# Designing a nanobody against a Streptosporangiales monooxygenase family protein

The target was an antibiotic biosynthesis monooxygenase family protein from Streptosporangiales.

Target sequence: MIAVTRFTVPAEEAESFTGQARSVLTALETMPGHDGGRLARAMDDQDLWLMITEWEGAGFYRRALSNFEVRMAILPLMTYMINEPGAYEPV

Starting nanobody (the binder), numbered sequentially along its chain: EVQLVESGGGQVETGGSLRLSCQASGSILNIIFDAWFRQRPGKEREFVATIDGGGDEITYGSSVKGRFTISRDNAKSTVYLQMNSLKPEDTAVYYCYALTVDRQSWGQGTQVTVSS

Predicted complex (target, then binder):
């Protein structure tokens, strides 16, 4: 299972956002079924960011998002998140 | 998907109280947690309160702790924000938020205005 989250982040907030996003990846990395994670910035739009994580299944990802420490790490990012589908199955 | 509709906003004097409601519909069993955010004039949207699906894990933003109470009624698929001891600084558009595995959902916002 692949989770994709995109963010719109003003350039002056990028350094703070990067630290917060890395904290989310670190918290998710400790969760059962975690199989990889990356943070990236769009090459042609410096305000657009991507977090991609991989999971053994959607149930593992749901349980990870329910974890208290994960939820607290995510809260600072919520306002940057683009409202779009983010859960995918490999084909 | 989840649709969220806020209500209960309005105008109140300093020291007054309001109760906001957020009614959820659609794929509501997919909700992992709910939250309230607000956007004050000229400011970015900021975290106010969050509650998990069971109603047991609650957290508040530091500026509202002790004055605001988040709660839920799962039989009505509704999340509440009780706002007491309101201050002019609480003037904002208040947004309901829900996170699911697939995406996030925001309500349309409800205006709260606290007069001096």
């Amino acid at each position: 299972m692949i989770a994709v989250t995109r963010f719109t982040v003003p350039a002056e907030e990028a350094e703070s956002f990067t630290g917060q996003a890395r904290s989310v990846l670190t918290a998710l990395e400790t969760m059962p079924g975690h199989d990889g994670g990356r943070l990236a910035r769009a090459m042609d739009d410096q305000d657009l960011w991507l977090m991609i994580t991989e999971w053994e299944g959607a149930g593992f990802y749901r349980r990870a998002l329910s974890n208290f420490e994960v939820r607290m790490a995510i809260l600072p990012l919520m306002t940057y998140m683009i409202n779009e589908p983010g859960a995918y199955e490999p084909v | 998907e989840v649709q969220l509709v806020e209500s209960g906003g309005g105008q109140v004097e300093t020291g007054g109280s309001l109760r906001l409601s957020c009614q959820a519909s659609g794929s509501i069993l997919n909700i992992i947690f709910d939250a309230w955010f607000r956007q004050r004039p000229g400011k970015e949207r900021e975290f106010v309160a969050t509650i998990d699906g069971g109603g047991d894990e609650i957290t508040y933003g530091s500026s509202v702790k002790g004055r605001f109470t988040i709660s839920r009624d799962n039989a009505k698929s509704t999340v509440y924000l009780q706002m007491n001891s309101l201050k002019p600084e609480d003037t904002a558009v208040y947004y309901c938020y829900a996170l699911t595995v697939d995406r996030q959902s925001w309500g349309q916002g409800t205006q709260v205005t606290v007069s001096s």

All structures and binding effects described here were computed, and none was measured.

## 1. p.Ile32Val and p.Val101Ile

The first design paired p.Ile32Val in the binder's CDR1 loop with p.Val101Ile in CDR3. Ile32 had rested against target Arg62, Leu65 and Ser66, and binder Val101 against Tyr61 and Arg62 of the same target helix.

The design was predicted to bind more tightly than the start and became the best design so far. Both positions kept their partners. Removing a carbon at one site and adding one at the other may have refined the hydrophobic fit, though neither mutation could be credited alone.

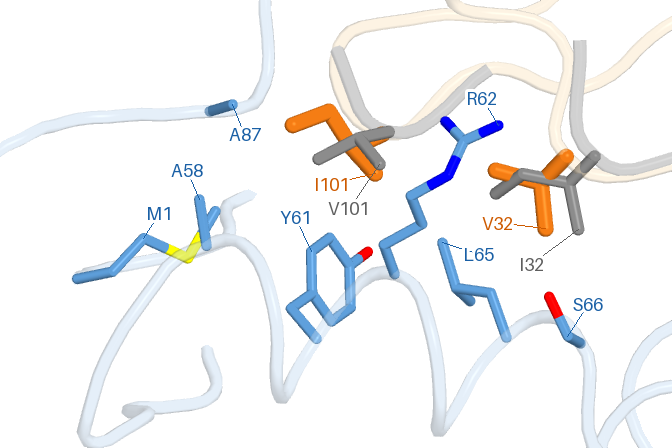
Binder p.Ile32Val and p.Val101Ile, with old side chains gray, new ones orange, and target residues including Tyr61, Arg62, Leu65 and Ser66 blue. These views use one predicted model apiece and draw its polar contacts as dashes; the text follows the consensus of the predictions, so the two can differ.

## 2. p.Phe33Leu and p.Ile101Ala

Two binder side chains shrank: Phe33 in CDR1, which touched target Arg71 and Met78, and Ile101, which touched target Tyr61 and Arg62.

The modelled interface deteriorated sharply, and both mutations were dropped. Those partners remained, but binder Val32 lost target Ser66, binder Leu99 lost target Leu65, and a backbone hydrogen bond to target Arg62 moved from binder Ile31 to Leu29. Smaller side chains probably supported the surrounding packing less well.

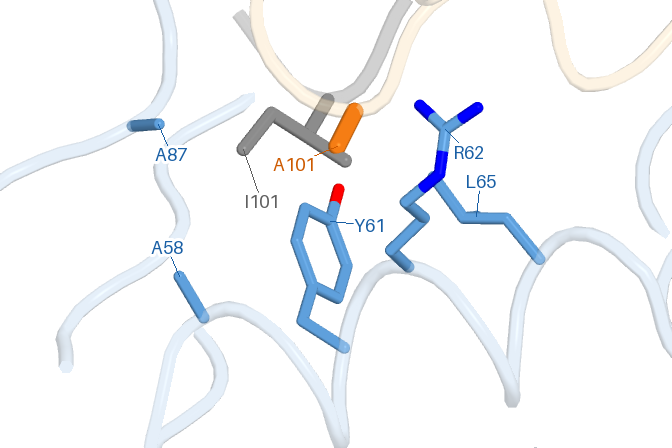
Binder p.Ile101Ala beside target Tyr61, Arg62 and Leu65.

## 3. p.Asp56Gly and p.Asp102Ser

Binder Asp56 in CDR2 had no lasting target contact. Asp102 in CDR3 lay against target Pro85 and Ala87, hydrogen-bonded to the backbone of Gly86 and Ala87, and paired its own backbone with Gly86.

Predicted binding was essentially unchanged, so neither mutation was kept. Ser102 retained only the backbone pairing, suggesting that the aspartate side chain was dispensable here.

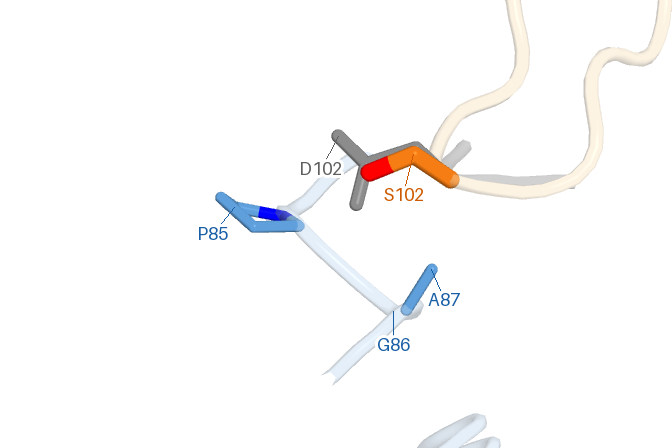
Binder p.Asp102Ser beside target Pro85, Gly86 and Ala87.

## 4. p.Val32Thr and p.Thr59Lys

Binder Val32 sat against target Arg62, Leu65 and Ser66, while Thr59 in CDR2 met target Phe68 and Met72.

This design was expected to be a weaker binder and was set aside. Thr32 lost target Ser66, and Lys59 lost target Phe68. A hydroxyl replacing a methyl, or a charge beside nonpolar residues, may have been costly to bury.

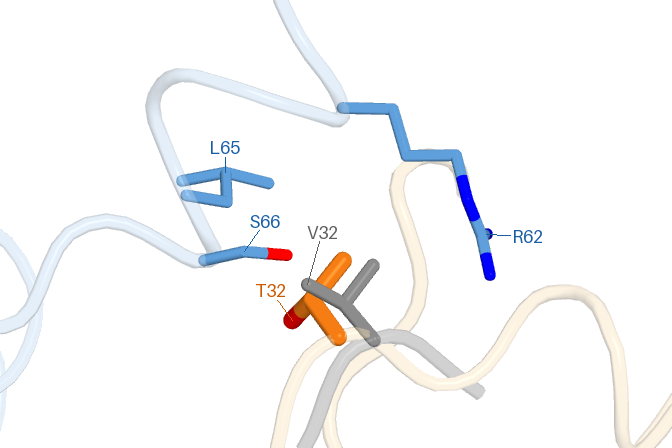
Binder p.Val32Thr with target Arg62, Leu65 and Ser66.

## 5. p.Ile28Thr and p.Asn30Glu

Both mutations lay in CDR1, where Ile28 had no consistent partner and the Asn30 backbone hydrogen-bonded to target Arg62.

The predicted effect was positive, and both were carried forward. The contacts stayed the same and did not explain the gain, although glutamate might have attracted the positively charged arginine.

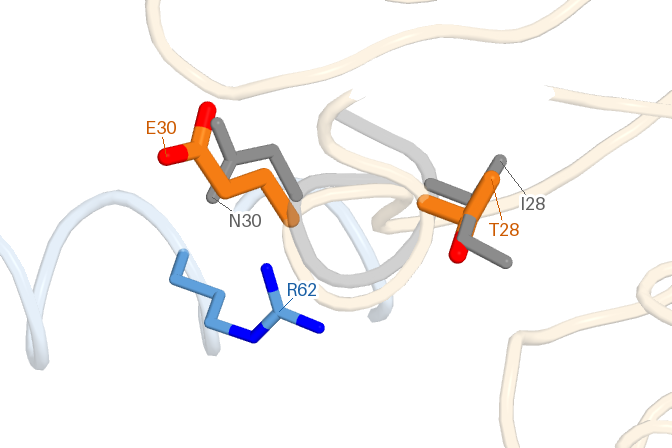
Binder p.Asn30Glu and p.Ile28Thr with target Arg62.

## 6. p.Phe33Ile

A branched aliphatic side chain replaced the ring of binder Phe33, which leaned on target Arg71 and Met78.

The predicted effect was neutral, and phenylalanine stayed. Ile33 reached the same partners, with some contacts reshuffled elsewhere. An aromatic ring was apparently unnecessary for this packing.

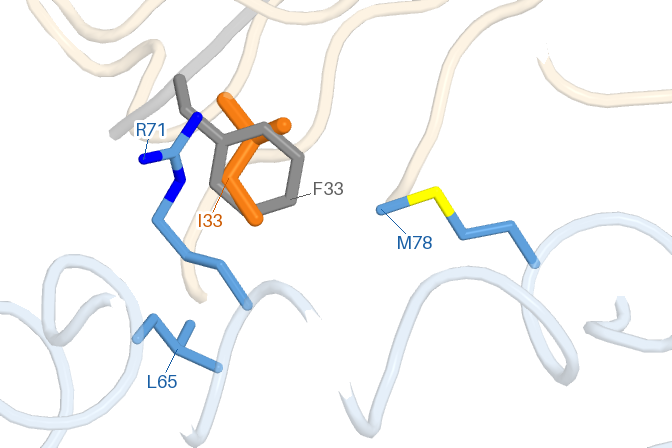
Binder p.Phe33Ile among target Leu65, Arg71 and Met78.

## 7. p.Val32Tyr, p.Thr59Leu, p.Tyr97Phe and p.Gln104Leu

Binder Val32 touched target Arg62, Leu65 and Ser66, and binder Thr59 touched target Phe68 and Met72. In CDR3, Tyr97 met target Met78, while Gln104 hydrogen-bonded with target Met81 and Asn83.

The design was predicted to bind far more weakly and was discarded. Leu104, lacking a side-chain amide, lost the bond to the target Met81 backbone. Tyr32 lost target Ser66, Leu59 lost target Phe68, and binder Glu30 no longer bonded to target Arg62, while Phe97 kept its partner. Crowding by Tyr32 was one plausible cause among several.

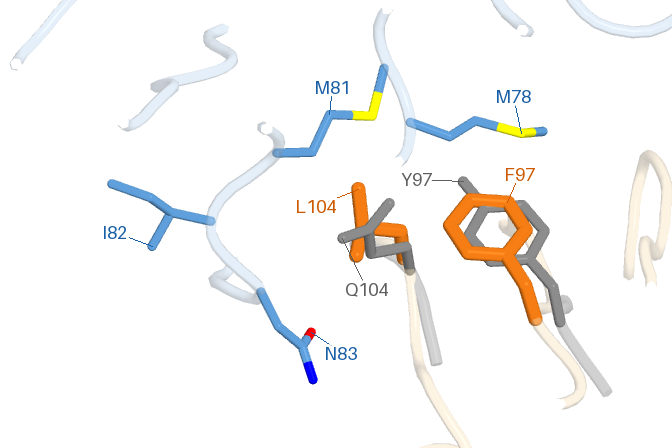
Binder p.Gln104Leu and p.Tyr97Phe near target Met78, Met81 and Asn83.

## 8. p.Phe33Glu and p.Arg103Asn

Binder Phe33 covered target Arg71 and Met78, and Arg103 in CDR3 lay on target Pro85.

The predicted effect was strongly negative, and the pair was rejected. The binder could not be placed reliably, leaving no contacts to interpret. A carboxylate may have suited the methionine surface poorly, but its effect was not isolated.

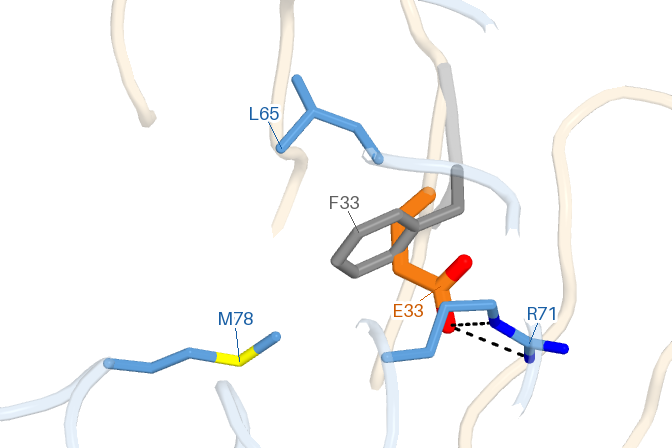
Binder p.Phe33Glu with target Leu65, Arg71 and Met78.

## 9. p.Val32Ile and p.Glu57Tyr

Binder Val32, against target Arg62, Leu65 and Ser66, reverted to isoleucine. Tyrosine replaced Glu57 in CDR2, which formed a salt bridge with target Arg71.

The modelled interface deteriorated, so the best design so far stood. Ile32 kept the same partners, but Tyr57 only grazed the arginine. Losing the charge pair probably contributed.

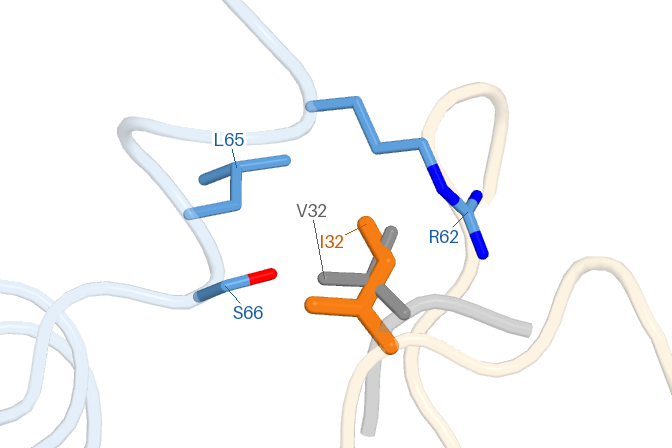
Binder p.Val32Ile beside target Arg62, Leu65 and Ser66.

## 10. p.Thr50Tyr and p.Gln104Tyr

Thr50 in CDR2 scarcely reached target Arg71, whereas binder Gln104 packed and hydrogen-bonded with target Met81 and Asn83.

The design was expected to be a much weaker binder and went no further. Yet Tyr50 gained a hydrogen bond to target Arg71, and Tyr104 added contacts with target Ile82 and the Asn83 backbone. Meanwhile, binder Phe33, Thr59 and Ile101 lost target Arg71, Phe68 and Ala87, respectively. The large rings may have made their contacts at the expense of existing packing.

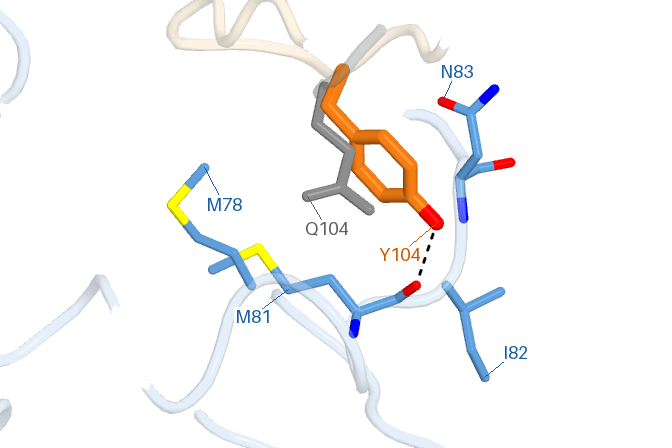
Binder p.Gln104Tyr near target Met81, Ile82 and Asn83.

## 11. p.Arg103Lys

This mutation preserved the positive charge of binder Arg103, which touched target Pro85.

The modelled interface was about as good as before, and arginine was retained. Lys103 touched target Glu84 as well as Pro85, with no evident benefit.

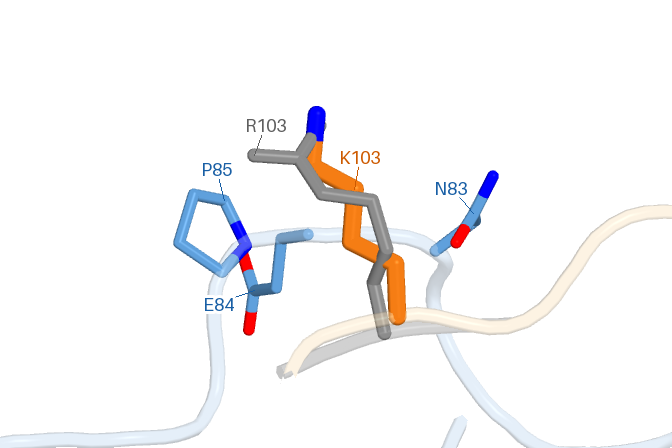
Binder p.Arg103Lys alongside target Asn83, Glu84 and Pro85.

## 12. p.Glu30Asp, p.Ile31Tyr, p.Tyr97Gln and p.Asp102Phe

The backbones of binder Glu30 and Ile31 hydrogen-bonded to target Arg62. Binder Tyr97 touched target Met78, and binder Asp102 engaged the target loop from Pro85 to Ala87.

The predicted effect was negative, and none of the mutations was kept. Both CDR1 bonds disappeared. Phe102 kept its backbone pairing but lost the aspartate's hydrogen bonds, while Gln97 still met the methionine. Since design 3 had tolerated losing that aspartate, the disturbed CDR1 or the bulk of phenylalanine seemed likelier causes.

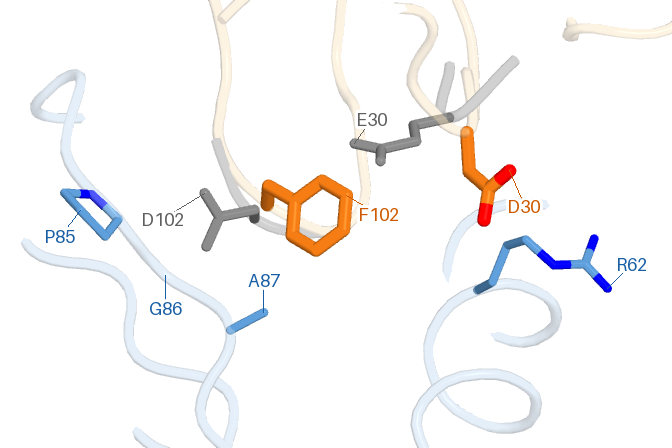
Binder p.Asp102Phe and p.Glu30Asp with target Arg62, Pro85, Gly86 and Ala87.

## 13. p.Ile101Leu

Binder Ile101, in contact with target Tyr61, Arg62 and Ala87, was exchanged for its isomer.

The design was predicted to bind more weakly, so isoleucine stayed. Leu101 held the helix contacts but lost target Ala87. With size unchanged, the position of the side-chain branch probably mattered.

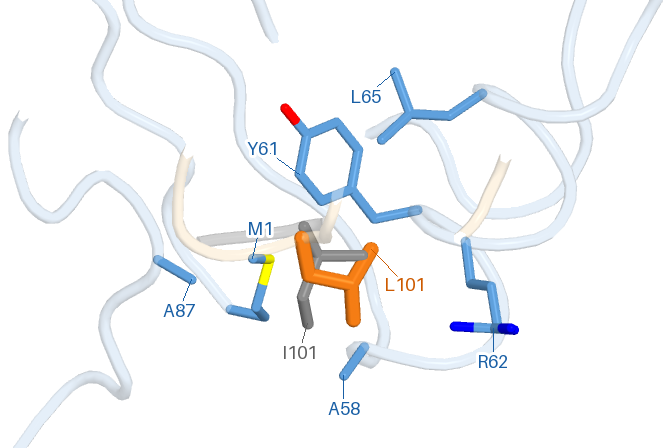
Binder p.Ile101Leu among target Tyr61, Arg62 and Ala87.

## 14. p.Val32Trp

Tryptophan replaced binder Val32 at its site against target Arg62, Leu65 and Ser66.

The predicted effect was severely negative, and valine was retained. No dependable binding arrangement emerged. The indole ring was probably too large to fit comfortably against the helix.

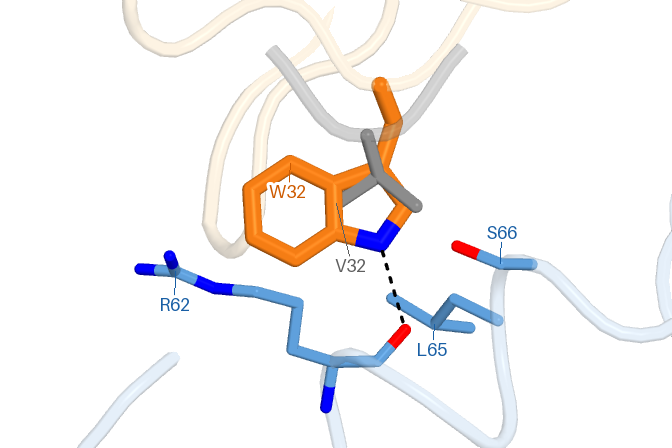
Binder p.Val32Trp with target Arg62, Leu65 and Ser66.

## 15. p.Val32Trp and p.Asp102Leu

The same mutation of binder Val32, facing target Arg62, Leu65 and Ser66, was combined with replacement of binder Asp102, which bonded to target Gly86 and Ala87.

Relative to the best design so far, the modelled interface deteriorated greatly, and both were dropped. Trp32 reached target Tyr61 but left Ser66, and binder Glu30 and Ile101 lost interactions with target Arg62. Leu102 kept only its backbone pairing. These shifts again suggested crowding at position 32.

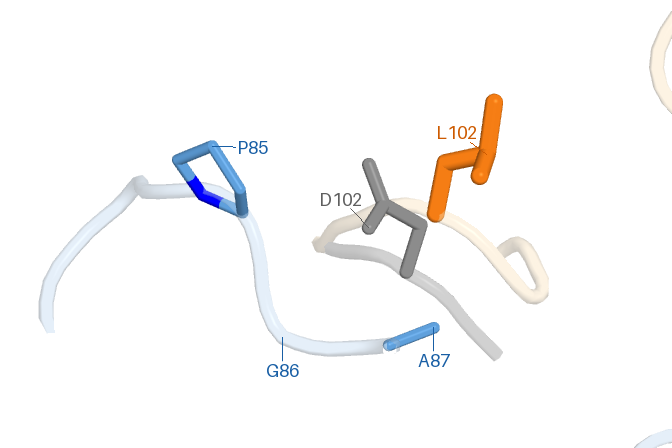
Binder p.Asp102Leu beside target Pro85, Gly86 and Ala87.

## 16. p.Gly55Ser

Gly55 in CDR2 made no persistent contact with the target.

The serine design was expected to be a stronger binder and became the best design so far. Ser55 had no steady partner either, but binder Asp52 gained a hydrogen bond to target Ser66 and a salt bridge with Arg71, and binder Glu57 reached target Phe68. Replacing flexible glycine may have favored a loop shape that positioned these neighbors better.

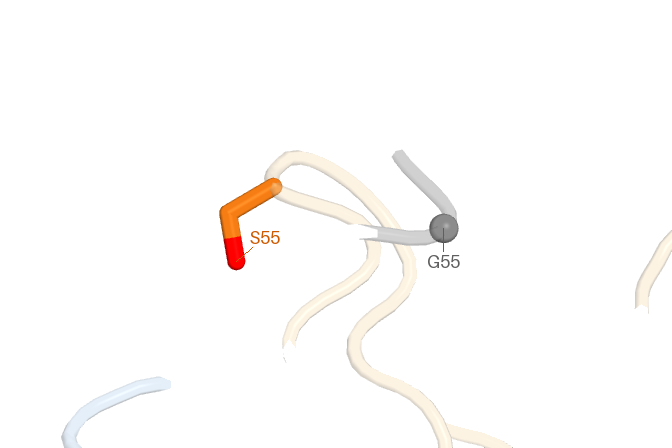
Binder p.Gly55Ser, with the old binder laid onto the new pose and no target residue near enough to draw.

## 17. p.Asp52Val, p.Tyr97Val, p.Asp102Asn and p.Arg103His

Binder Asp52 bonded to target Ser66 and Arg71. In CDR3, Tyr97 touched target Met78, Asp102 bonded to target Gly86 and Ala87, and Arg103 touched target Pro85.

The modelled interface improved, and all four mutations were adopted. Val52 traded the polar bonds for packing against target Arg71, while Val97 and Asn102 preserved their predecessors' contacts. His103 added target Glu84 and a hydrogen bond to Asn83. Binder Glu1 also bonded to target Asn83, and binder Leu99 reached target Met78. These gains may have outweighed the lost salt bridge, but no mutation could be credited alone.

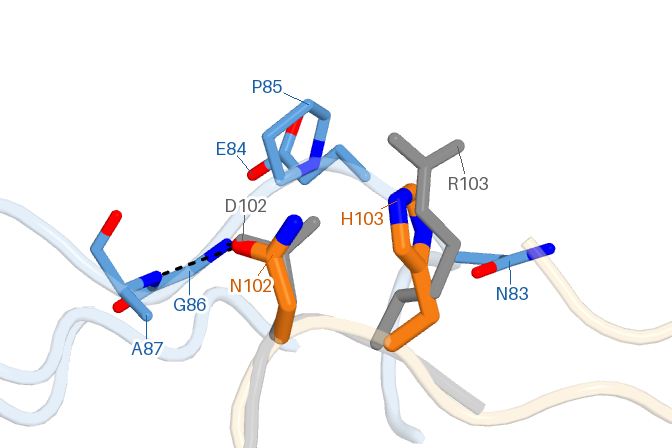
Binder p.Asp102Asn and p.Arg103His along target Asn83 to Ala87.

## 18. p.Glu57Ile and p.Ile101Thr

Binder Glu57 paired with target Arg71, and binder Ile101 nestled against target Tyr61, Arg62 and Ala87.

This design was predicted to bind much more weakly and was abandoned. Ile57 hardly contacted the arginine, Thr101 lost target Ala87, and binder Glu1 and His103 lost their bonds to target Asn83. Both the missing charge and the reduced hydrophobic bulk could have contributed.

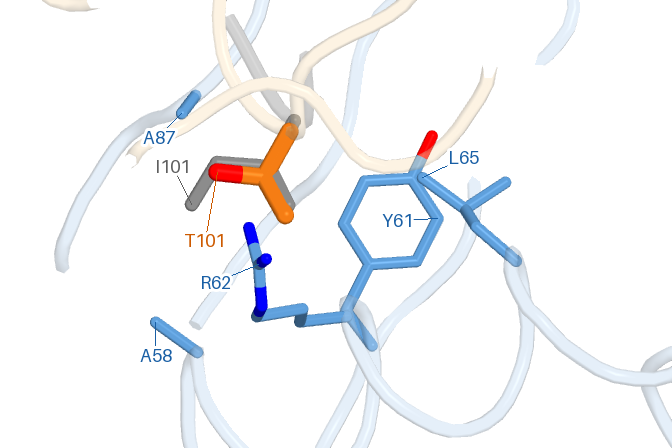
Binder p.Ile101Thr near target Tyr61, Arg62 and Ala87.

## 19. p.Glu30Thr and p.Glu57Lys

Two binder glutamates were replaced: Glu30, whose backbone bonded to target Arg62, and Glu57, the salt-bridge partner of target Arg71.

The predicted effect was large and negative, so neither mutation was kept. Thr30 preserved the backbone bond, but Lys57 only brushed target Arg71. Turning attraction into repulsion was a likely cause, although the charge at position 30 might also have mattered.

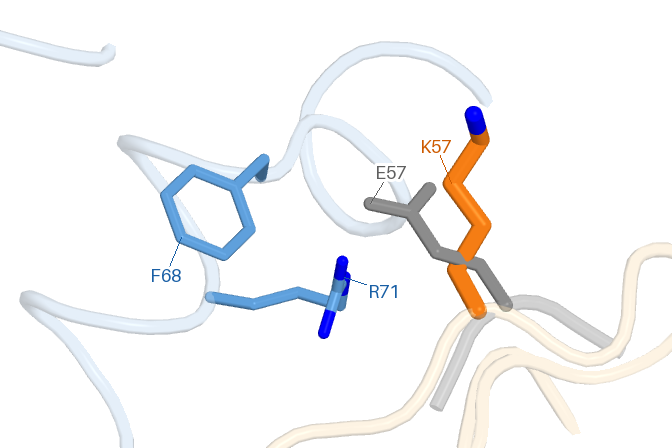
Binder p.Glu57Lys beside target Phe68 and Arg71.

## The resulting nanobody

Design 17 was the best overall and was predicted to bind far more tightly than the start. It carried p.Ile28Thr, p.Asn30Glu, p.Ile32Val, p.Asp52Val, p.Gly55Ser, p.Tyr97Val, p.Val101Ile, p.Asp102Asn and p.Arg103His.

Final sequence: EVQLVESGGGQVETGGSLRLSCQASGSTLEIVFDAWFRQRPGKEREFVATIVGGSDEITYGSSVKGRFTISRDNAKSTVYLQMNSLKPEDTAVYYCVALTINHQSWGQGTQVTVSS

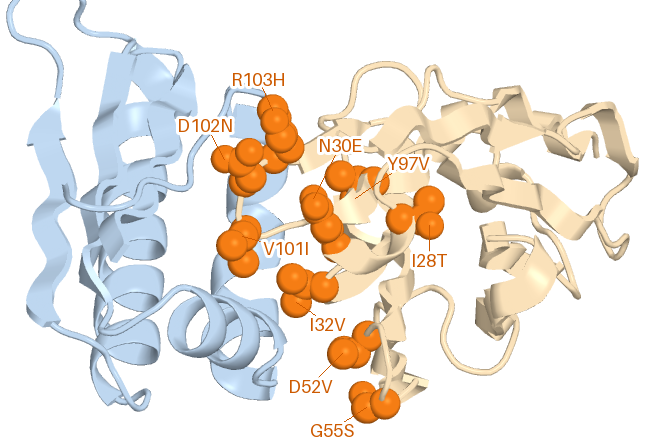
The final complex, with the target pale blue, the binder pale orange, and side chains differing from the start as orange spheres.

## What this target wants from a binder

Against the target helix from Tyr61 to Ser66, the predictions favored compact, branched hydrophobic side chains: valine at binder position 32 and isoleucine at 101. The CDR1 backbone held target Arg62, and either phenylalanine or isoleucine at binder position 33 served against target Arg71 and Met78.

In CDR2, they favored glutamate at 57 opposite target Arg71, although it was never replaced alone, and serine at 55, apparently for loop shape. Along the target loop from Met81 to Ala87, they favored polar binder residues, Asn102, His103 and Gln104. The backbone pairing at 102 survived every substitution tried there.

The predictions argued against tryptophan at binder position 32 and leucine at 101. Less directly, combined mutations warned against tyrosine or threonine at 32, a charge at 33, smaller residues at 101, loss of the negative charge at 57, and tyrosines at 50 and 104 together.